# Designing a minibinder for [ribosomal protein bS18]-alanine N-acetyltransferase

The target is a bacterial [ribosomal protein bS18]-alanine N-acetyltransferase.

Target sequence: MPVAIRPMTRSDIEQVTLIERACQPHPWDAGIFRRELDNPDARLVVAETAGCVAAFLVSWQVLDEVEIHNVCVAPAFRRQGLARALLTDLFTATEGARHFLEVRVGNLPAVRLYESLGFVRQAVRRRYYHDGEDALVMVREAGAAGIRP

Starting binder: MSEKLRKSLEELAEELEKIIEEAQKAGKESAEYEYYRKALTHVILRLLRLYKETDSEEEQKAIREAAERMLETLAENFGENPEIRKILEKYMN

Computed backbone of the complex, before any changes:
């Protein structure tokens, strides 16, 4: 199935919010996505297939530092490489940047995905989440072939 | 210190206060709380743009001092964020 990665728009928010609710124990609401669409430092993209929004990614960039805030894939579209496609698209769009994120230590599928894409474990933030779960800080350094600023 | 920098620092400080107020209203168990925690770190990182735009040692010092105050505010309200401190130190120190 062909997948199109494109900028998120306001018309996507209803579908994106449903995906978010299926992914997160404490999901963002529509208002947060609307705020992020107005944030000039934010990059919001969706993966579209068969006329449906199937996944999304939200990141922030300041200088050469990119933080990945949220990556979700709708349950019906999982295990088709959509999260990898979204992350690869981000790396291409932000070539030369350093990427970092925080992820629940218990989210082993996400951790394995990030490691496969070159992220390494940097630190643990104890009891970072309200439910007491630790966060794992992961970093992908700028590529070896990139020219450093 | 330039008028532009003074106004920019004031705007960031106001945004930081607004984020803290919204997080307090939402409560620690809400999704909004986790979002605002990250939003506050983003406000702090915008200081990097101001730092890059000036060659003045006095302005650079003012921005570093603002960064330290904002990091203290982050730690008091949301806990330490070592990655944000590391990024600030990379570009400002």
């Amino acid at each position: 199935m062909p997948v199109a990665i494109r900028p998120m728009t306001r018309s996507d928010i209803e579908q994106v919010t449903l995906i978010e609710r299926a992914c997160q124990p404490h999901p963002w609401d529509a208002g947060i996505f609307r705020r992020e669409l107005d944030n000039p430092d934010a990059r919001l993209v969706v993966a579209e297939t068969a006329g449906c929004v199937a996944a999304f990614l939200v990141s922030w960039q300041v200088l050469d530092e990119v933080e990945i805030h949220n990556v979700c894939v709708a349950p019906a579209f999982r295990r088709q490489g959509l999260a990898r496609a979204l992350l690869t698209d981000l790396f291409t769009a932000t070539e030369g940047a350093r990427h970092f994120l925080e992820v629940r230590v218990g989210n082993l599928p996400a951790v394995r995905l990030y490691e496969s894409l070159g992220f390494v474990r940097q630190a643990v933030r104890r009891r970072y989440y309200h439910d007491g779960e630790d966060a794992l800080v992961m970093v992908r350094e700028a590529g070896a072939a990139g020219i450093r600023p | 210190m330039s008028e532009k920098l003074r106004k920019s620092l004031e705007e960031l400080a106001e945004e930081l206060e607004k984020i803290i107020e919204e997080a307090q209203k939402a409560g620690k168990e809400s999704a909004e709380y986790e979002y605002y925690r990250k939003a506050l770190t983003h406000v702090i990182l915008r200081l990097l743009r101001l730092y890059k735009e000036t060659d003045s040692e006095e302005e650079q010092k003012a921005i570093r001092e603002a960064a330290e105050r904002m990091l203290e505010t982050l730690a008091e309200n949301f806990g330490e964020n070592p990655e944000i401190r590391k990024i600030l130190e990379k570009y400002m120190n």

All structures and changes in binding described here are computed predictions, unconfirmed by measurement.

## Facing the target's strands

Step 1 applies L48F+E80D to the starting binder, the first template. Binder Leu48 rests against target Val62 and Leu63, and binder Glu80 makes a backbone hydrogen bond to target Arg125. The variant is predicted to bind far more weakly and is dropped. Asp80 keeps the bond, but Phe48 only grazes target Leu63, suggesting that the ring fits this patch poorly.

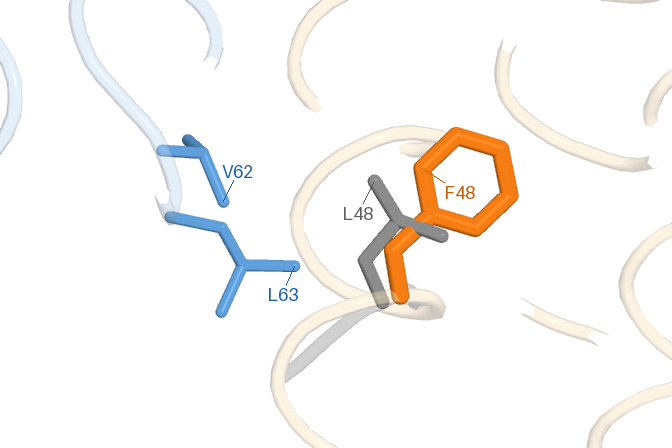
L48F beside target Val62 and Leu63, with the old side chain gray, the new one orange and target residues blue. The close-ups each come from a single predicted structure, whose polar contacts are dashed; only those that persist from model to model count as bonds in the text.

Step 2 tries E80K+Y91F. Binder Glu80 bonds to target Arg125, while binder Tyr91 contacts target Leu63 and hydrogen-bonds to Glu65. The pair greatly impairs predicted binding, so the template stays. Lys80 preserves the backbone bond, and Phe91 lies against target Asp64 and Glu65 with no hydroxyl to offer. Either that loss or the positive charge near Arg125 could be responsible.

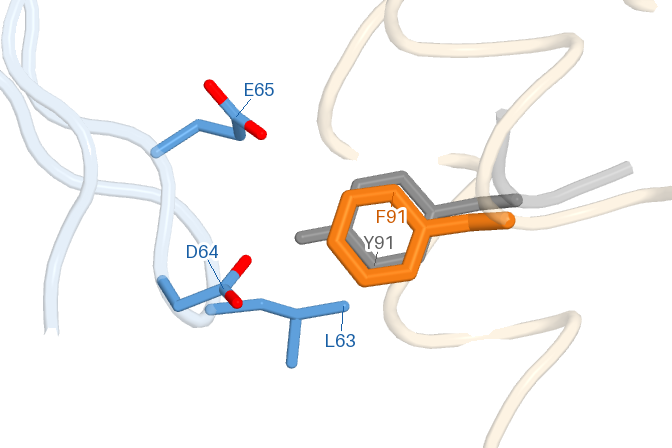
Y91F with target Leu63, Asp64 and Glu65.

Step 3 introduces T41D+L45K. Binder Thr41 brushes target Glu67, and binder Leu45 sits on target Val62. In the model, this variant falls far short of the template and is discarded. Lys45 gains a salt bridge to Glu67, while Asp41 finds no steady partner. Partly burying two charges may cost more than the bridge repays.

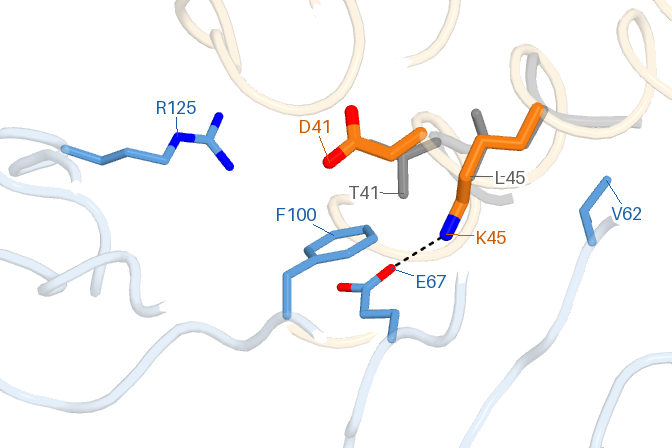
T41D+L45K with target Val62, Glu67, Phe100 and Arg125.

## Around target Asp41, Glu65 and Arg98

Step 4 combines Y36Q+V43S+K90R+Y91R. Binder Tyr36 and Val43 have no lasting target contact, while Lys90 and Tyr91 both engage target Glu65. Against the template, the variant is predicted to be a better binder, and it becomes the new template. Arg90 keeps a salt bridge to Glu65, Arg91 pairs with both target Asp64 and Glu65, and binder Glu32 now pairs with target Arg35. Better charge matching plausibly helps, although no mutation is isolated.

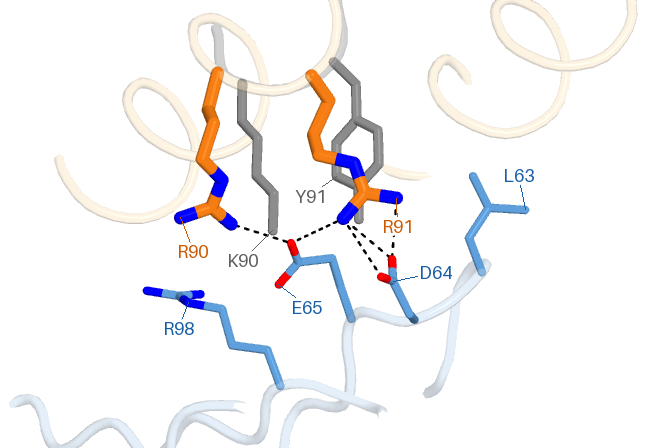
K90R+Y91R with target Leu63, Asp64, Glu65 and Arg98.

Step 5 tests H42L+R46Q+E83Q. Binder His42 contacts target Asp41 and Trp60, Arg46 bonds to target Asn39 and Asp41, and Glu83 pairs with target Arg98 beside Phe100. The computed verdict is neutral, and the template stays. Two salt bridges disappear, but Leu42 retains the packing, Gln46 hydrogen-bonds to Asp41 and Gln83 reaches target Val137, which may compensate.

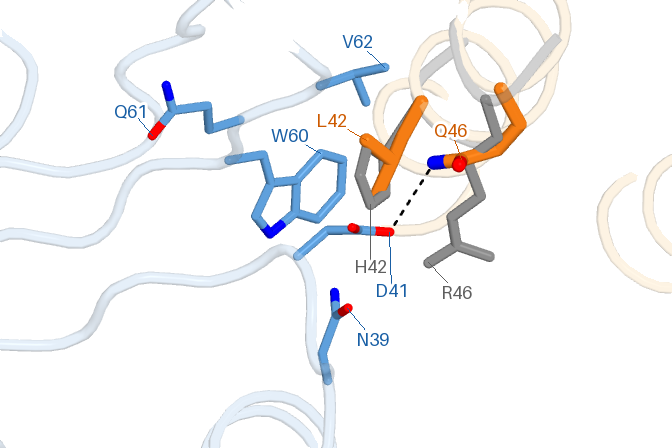
H42L+R46Q with target Asn39, Asp41 and Trp60.

Step 6 makes L40A+E83I+K86E. Binder Leu40 has no steady target contact, Glu83 meets target Arg98 and Phe100, and Lys86 grazes target Gln122. The variant is expected to stick better than the template and replaces it. Ala40 remains out of contact, Ile83 lies on target Phe100 and Val137, and Glu86 takes over the bridge to Arg98. The likely benefit is a division of labor, with a nonpolar group on the hydrophobic patch and an acid one helical turn away.

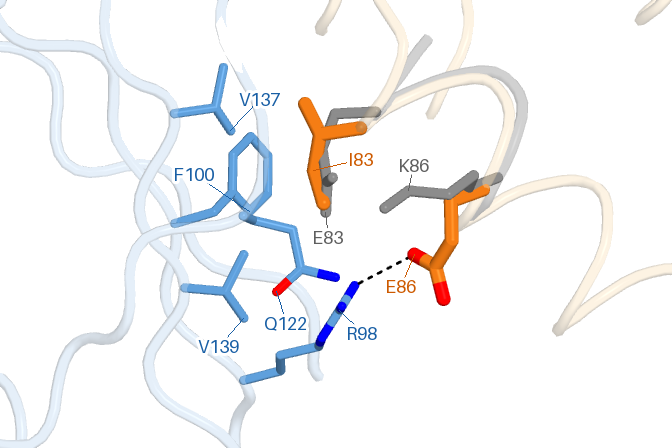
E83I+K86E with target Arg98, Phe100, Gln122 and Val137.

## The rim and outer surface

Step 7 applies S30T+A31G+N81D+R91Y. Binder Ser30 brushes target His26, Ala31 touches target Trp28, Asn81 meets target Arg125, and Arg91 bridges target Asp64 and Glu65. Variant and template are predicted to bind about equally, so nothing carries forward. Gly31 makes only glancing contacts, Asp81 pairs with Arg125 but approaches target Glu102, and Tyr91 hydrogen-bonds to Glu65. Gains and losses may cancel.

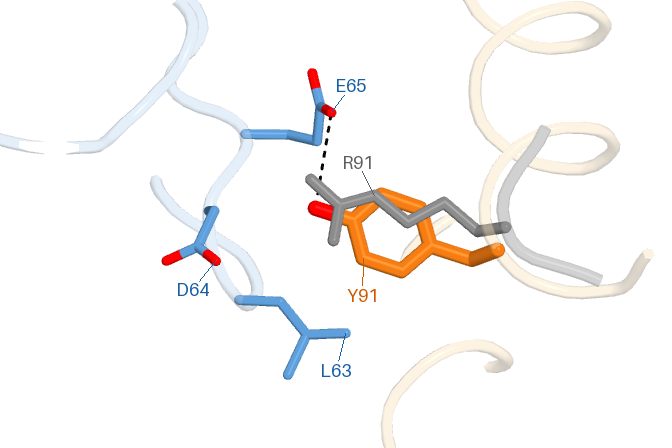
R91Y with target Leu63, Asp64 and Glu65.

Step 8 tries E11K+E53K+A75G, at three binder positions without steady target contacts. The mutations leave predicted binding essentially unmoved and are set aside. The new residues do not engage the target either, which probably explains the result.

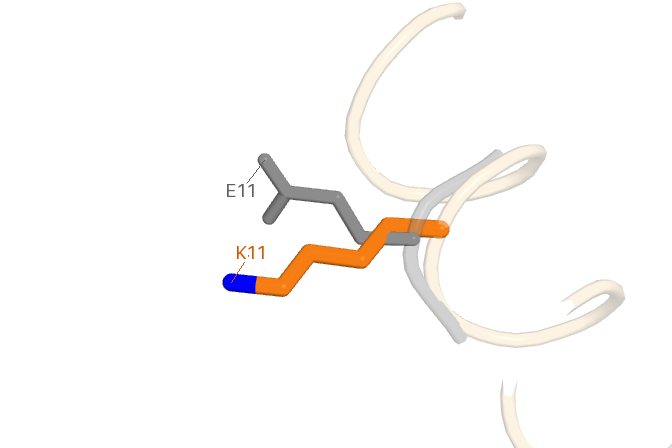
E11K, with no target residue near enough to draw.

## The binder's second helix and its neighbors

Step 9 introduces T41G+A75G. Binder Thr41 lightly touches target Glu67, and binder Ala75 has no target partner. In the model, the variant outperforms the template and takes its place. Neither glycine makes a steady target contact, so the contacts do not explain the gain. A75G was part of a neutral set in step 8, which points tentatively to T41G.

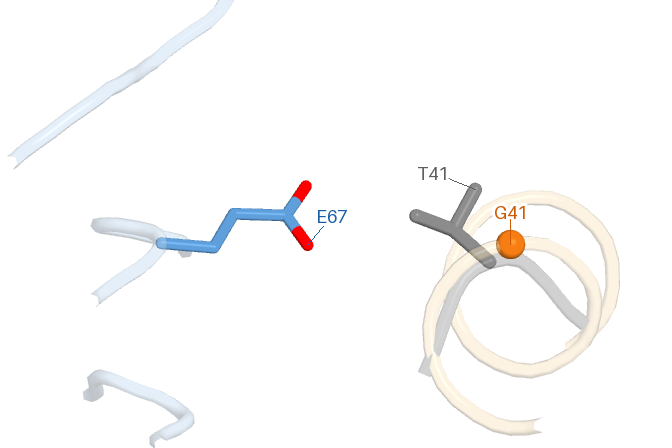
T41G with target Glu67.

Step 10 combines K38P+A39V+L45I+R46Y. Binder Lys38 bridges target Glu67 and Glu102, while binder Ala39, Leu45 and Arg46 meet target Trp60, Val62 and Asp41, respectively. The variant is predicted to be a poorer binder, so the template stands. Packing at these positions persists, but Pro38 forms no salt bridges and Tyr46 replaces an ion pair with a hydrogen bond. Lost charge pairing is a likely cause, and proline may also strain the helix.

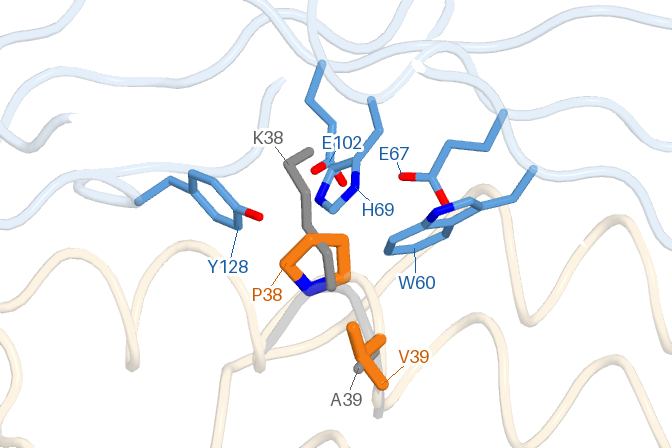
K38P+A39V with target Trp60, Glu67, His69 and Glu102.

Step 11 tests K28T+N81D. Binder Lys28 skims target His130, and binder Asn81 leans on target Arg125. The computed verdict is neutral, and neither mutation is kept. Thr28 remains peripheral, while Asp81 again forms a salt bridge to Arg125, perhaps offset by repulsion from target Glu102.

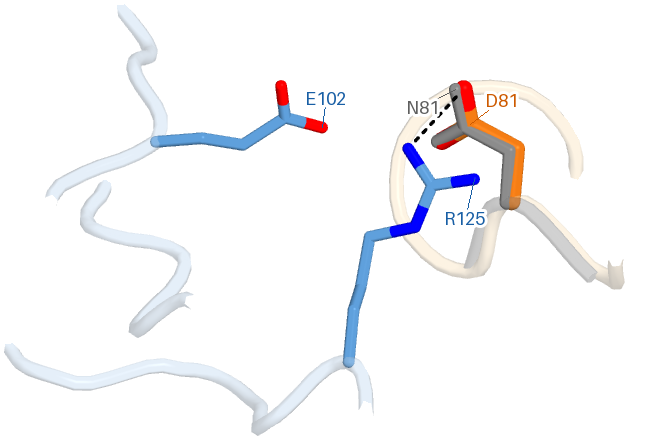
N81D with target Glu102 and Arg125.

Step 12 makes H42Q+N81Y+R90Q. Binder His42 touches target Asp41, Trp60 and Gln61, binder Asn81 meets target Arg125, and binder Arg90 pairs with target Glu65. The variant is expected to stick less well than the template and is dropped. Tyr81 gains hydrogen bonds to target Glu67 and Glu102, but Gln42 retains only Trp60, and Gln90 trades the salt bridge for a hydrogen bond to target Arg98. The losses apparently outweigh the added bonds.

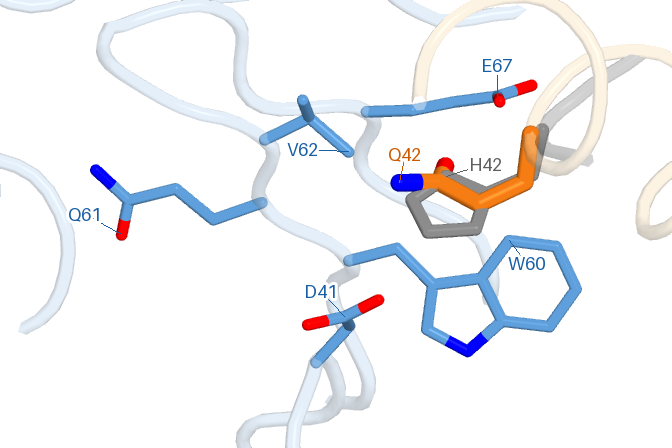
H42Q with target Asp41, Trp60 and Gln61.

Step 13 applies L48F+R91A. Binder Leu48 rests on target Val62, and binder Arg91 bridges target Asp64 and Glu65. The variant is predicted to bind more weakly, leaving the template in place. Phe48 shifts to target Leu63, and Ala91 loses contact altogether. The missing bridges could explain this, although L48F also features in the loss at step 1.

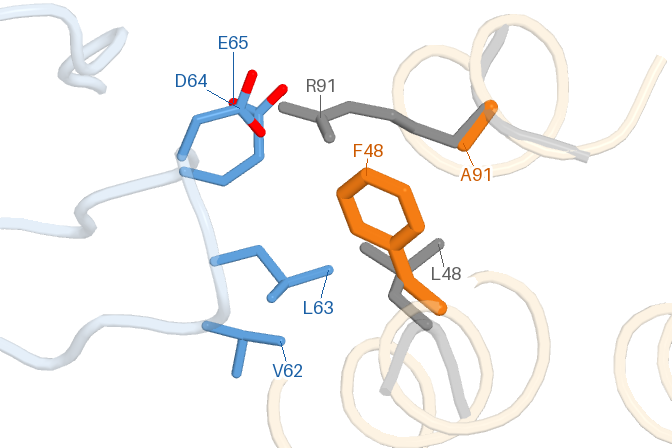
L48F+R91A with target Val62, Leu63, Asp64 and Glu65.

Step 14 tries A31V+A39L+R49I. Binder Ala31 touches target His26 and Trp28, binder Ala39 meets target Trp60, and binder Arg49 bonds to target Asp41 and the Gln61 backbone. The set hardly moves predicted binding and is not kept. Val31 adds contact with target Ile32, Leu39 stays on Trp60, and Ile49 covers target Val62 and Leu63. Extra packing may balance the lost polar bonds, which include binder Lys38's bridge to target Glu67.

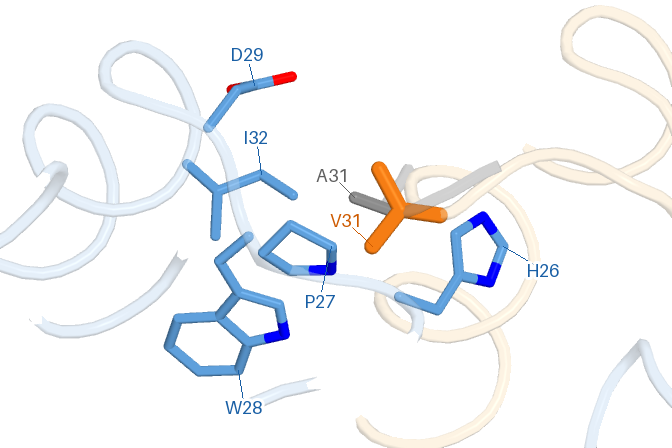
A31V with target His26, Trp28 and Ile32.

Step 15 combines R37Q+K38R+R46N+I87L. Binder Arg37 hydrogen-bonds to target Tyr128, and binder Lys38 bridges target Glu67 and Glu102. Binder Arg46 pairs with target Asp41, while Ile87 lies on target Glu65 and Phe100. Against the template, the variant is predicted to be a poorer binder and is discarded. Leu87 preserves the packing, but Gln37 loses the hydrogen bonds, Arg38 the Glu67 bridge and Asn46 the Asp41 bridge. Each bridge also vanishes in a neutral variant (steps 14 and 5), so the cause may be cumulative or involve Tyr128.

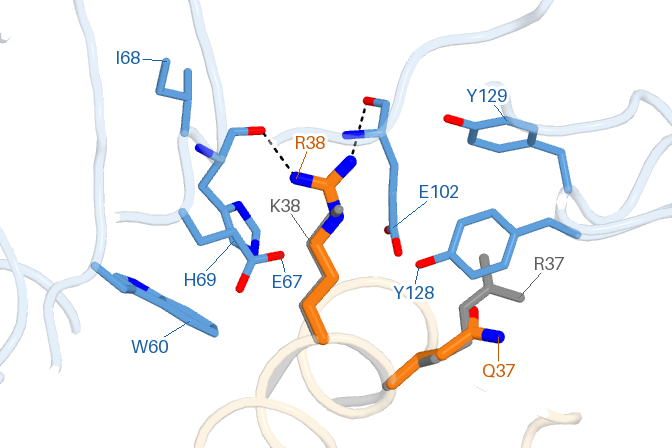
R37Q+K38R with target Glu67, His69, Glu102 and Tyr128.

## The whole interface

The best design is the template from step 9, which is predicted to bind far better than the start. It carries Y36Q+L40A+T41G+V43S+A75G+E83I+K86E+K90R+Y91R, accumulated in steps 4, 6 and 9.

Final binder: MSEKLRKSLEELAEELEKIIEEAQKAGKESAEYEYQRKAAGHSILRLLRLYKETDSEEEQKAIREAAERMLETLGENFGENPIIREILERRMN

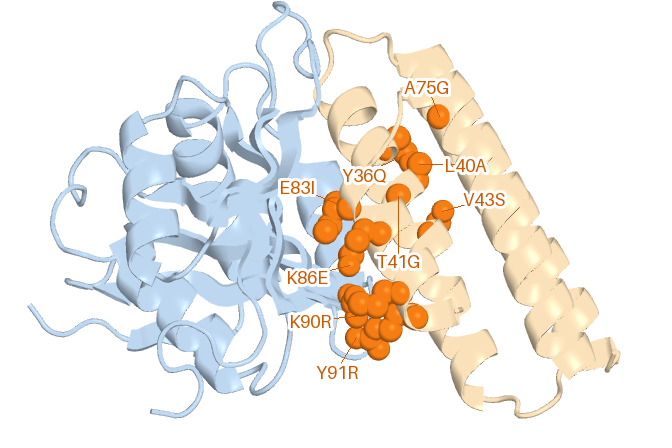
The final complex, with the target pale blue, the binder pale orange and side chains that differ from the start as orange spheres.

Because the mutations come in groups, the preference at each position is an inference. Along the binder's second helix, the predictions favor Lys38 facing target Glu67 and Glu102, Arg37 bonding to target Tyr128, and leucines at 45 and 48 on target Val62. Binder His42, Arg46 and Arg49 surround target Asp41, though each is replaceable in some combination. Binder Tyr35, never varied, lies against target Trp28, Ile32 and Trp60.

Along the fourth helix, the predictions favor nonpolar side chains at 83, 84 and 87 over target Phe100, an acid at 86 for target Arg98, a base at 90 for target Glu65, and a hydrogen-bond donor such as arginine or tyrosine at 91. They also favor a small, uncharged residue at binder position 41. They disfavor combinations that put charges at binder positions 41 and 45, proline at 38, phenylalanine at 48, or a side chain at 91 that cannot bond to target Glu65.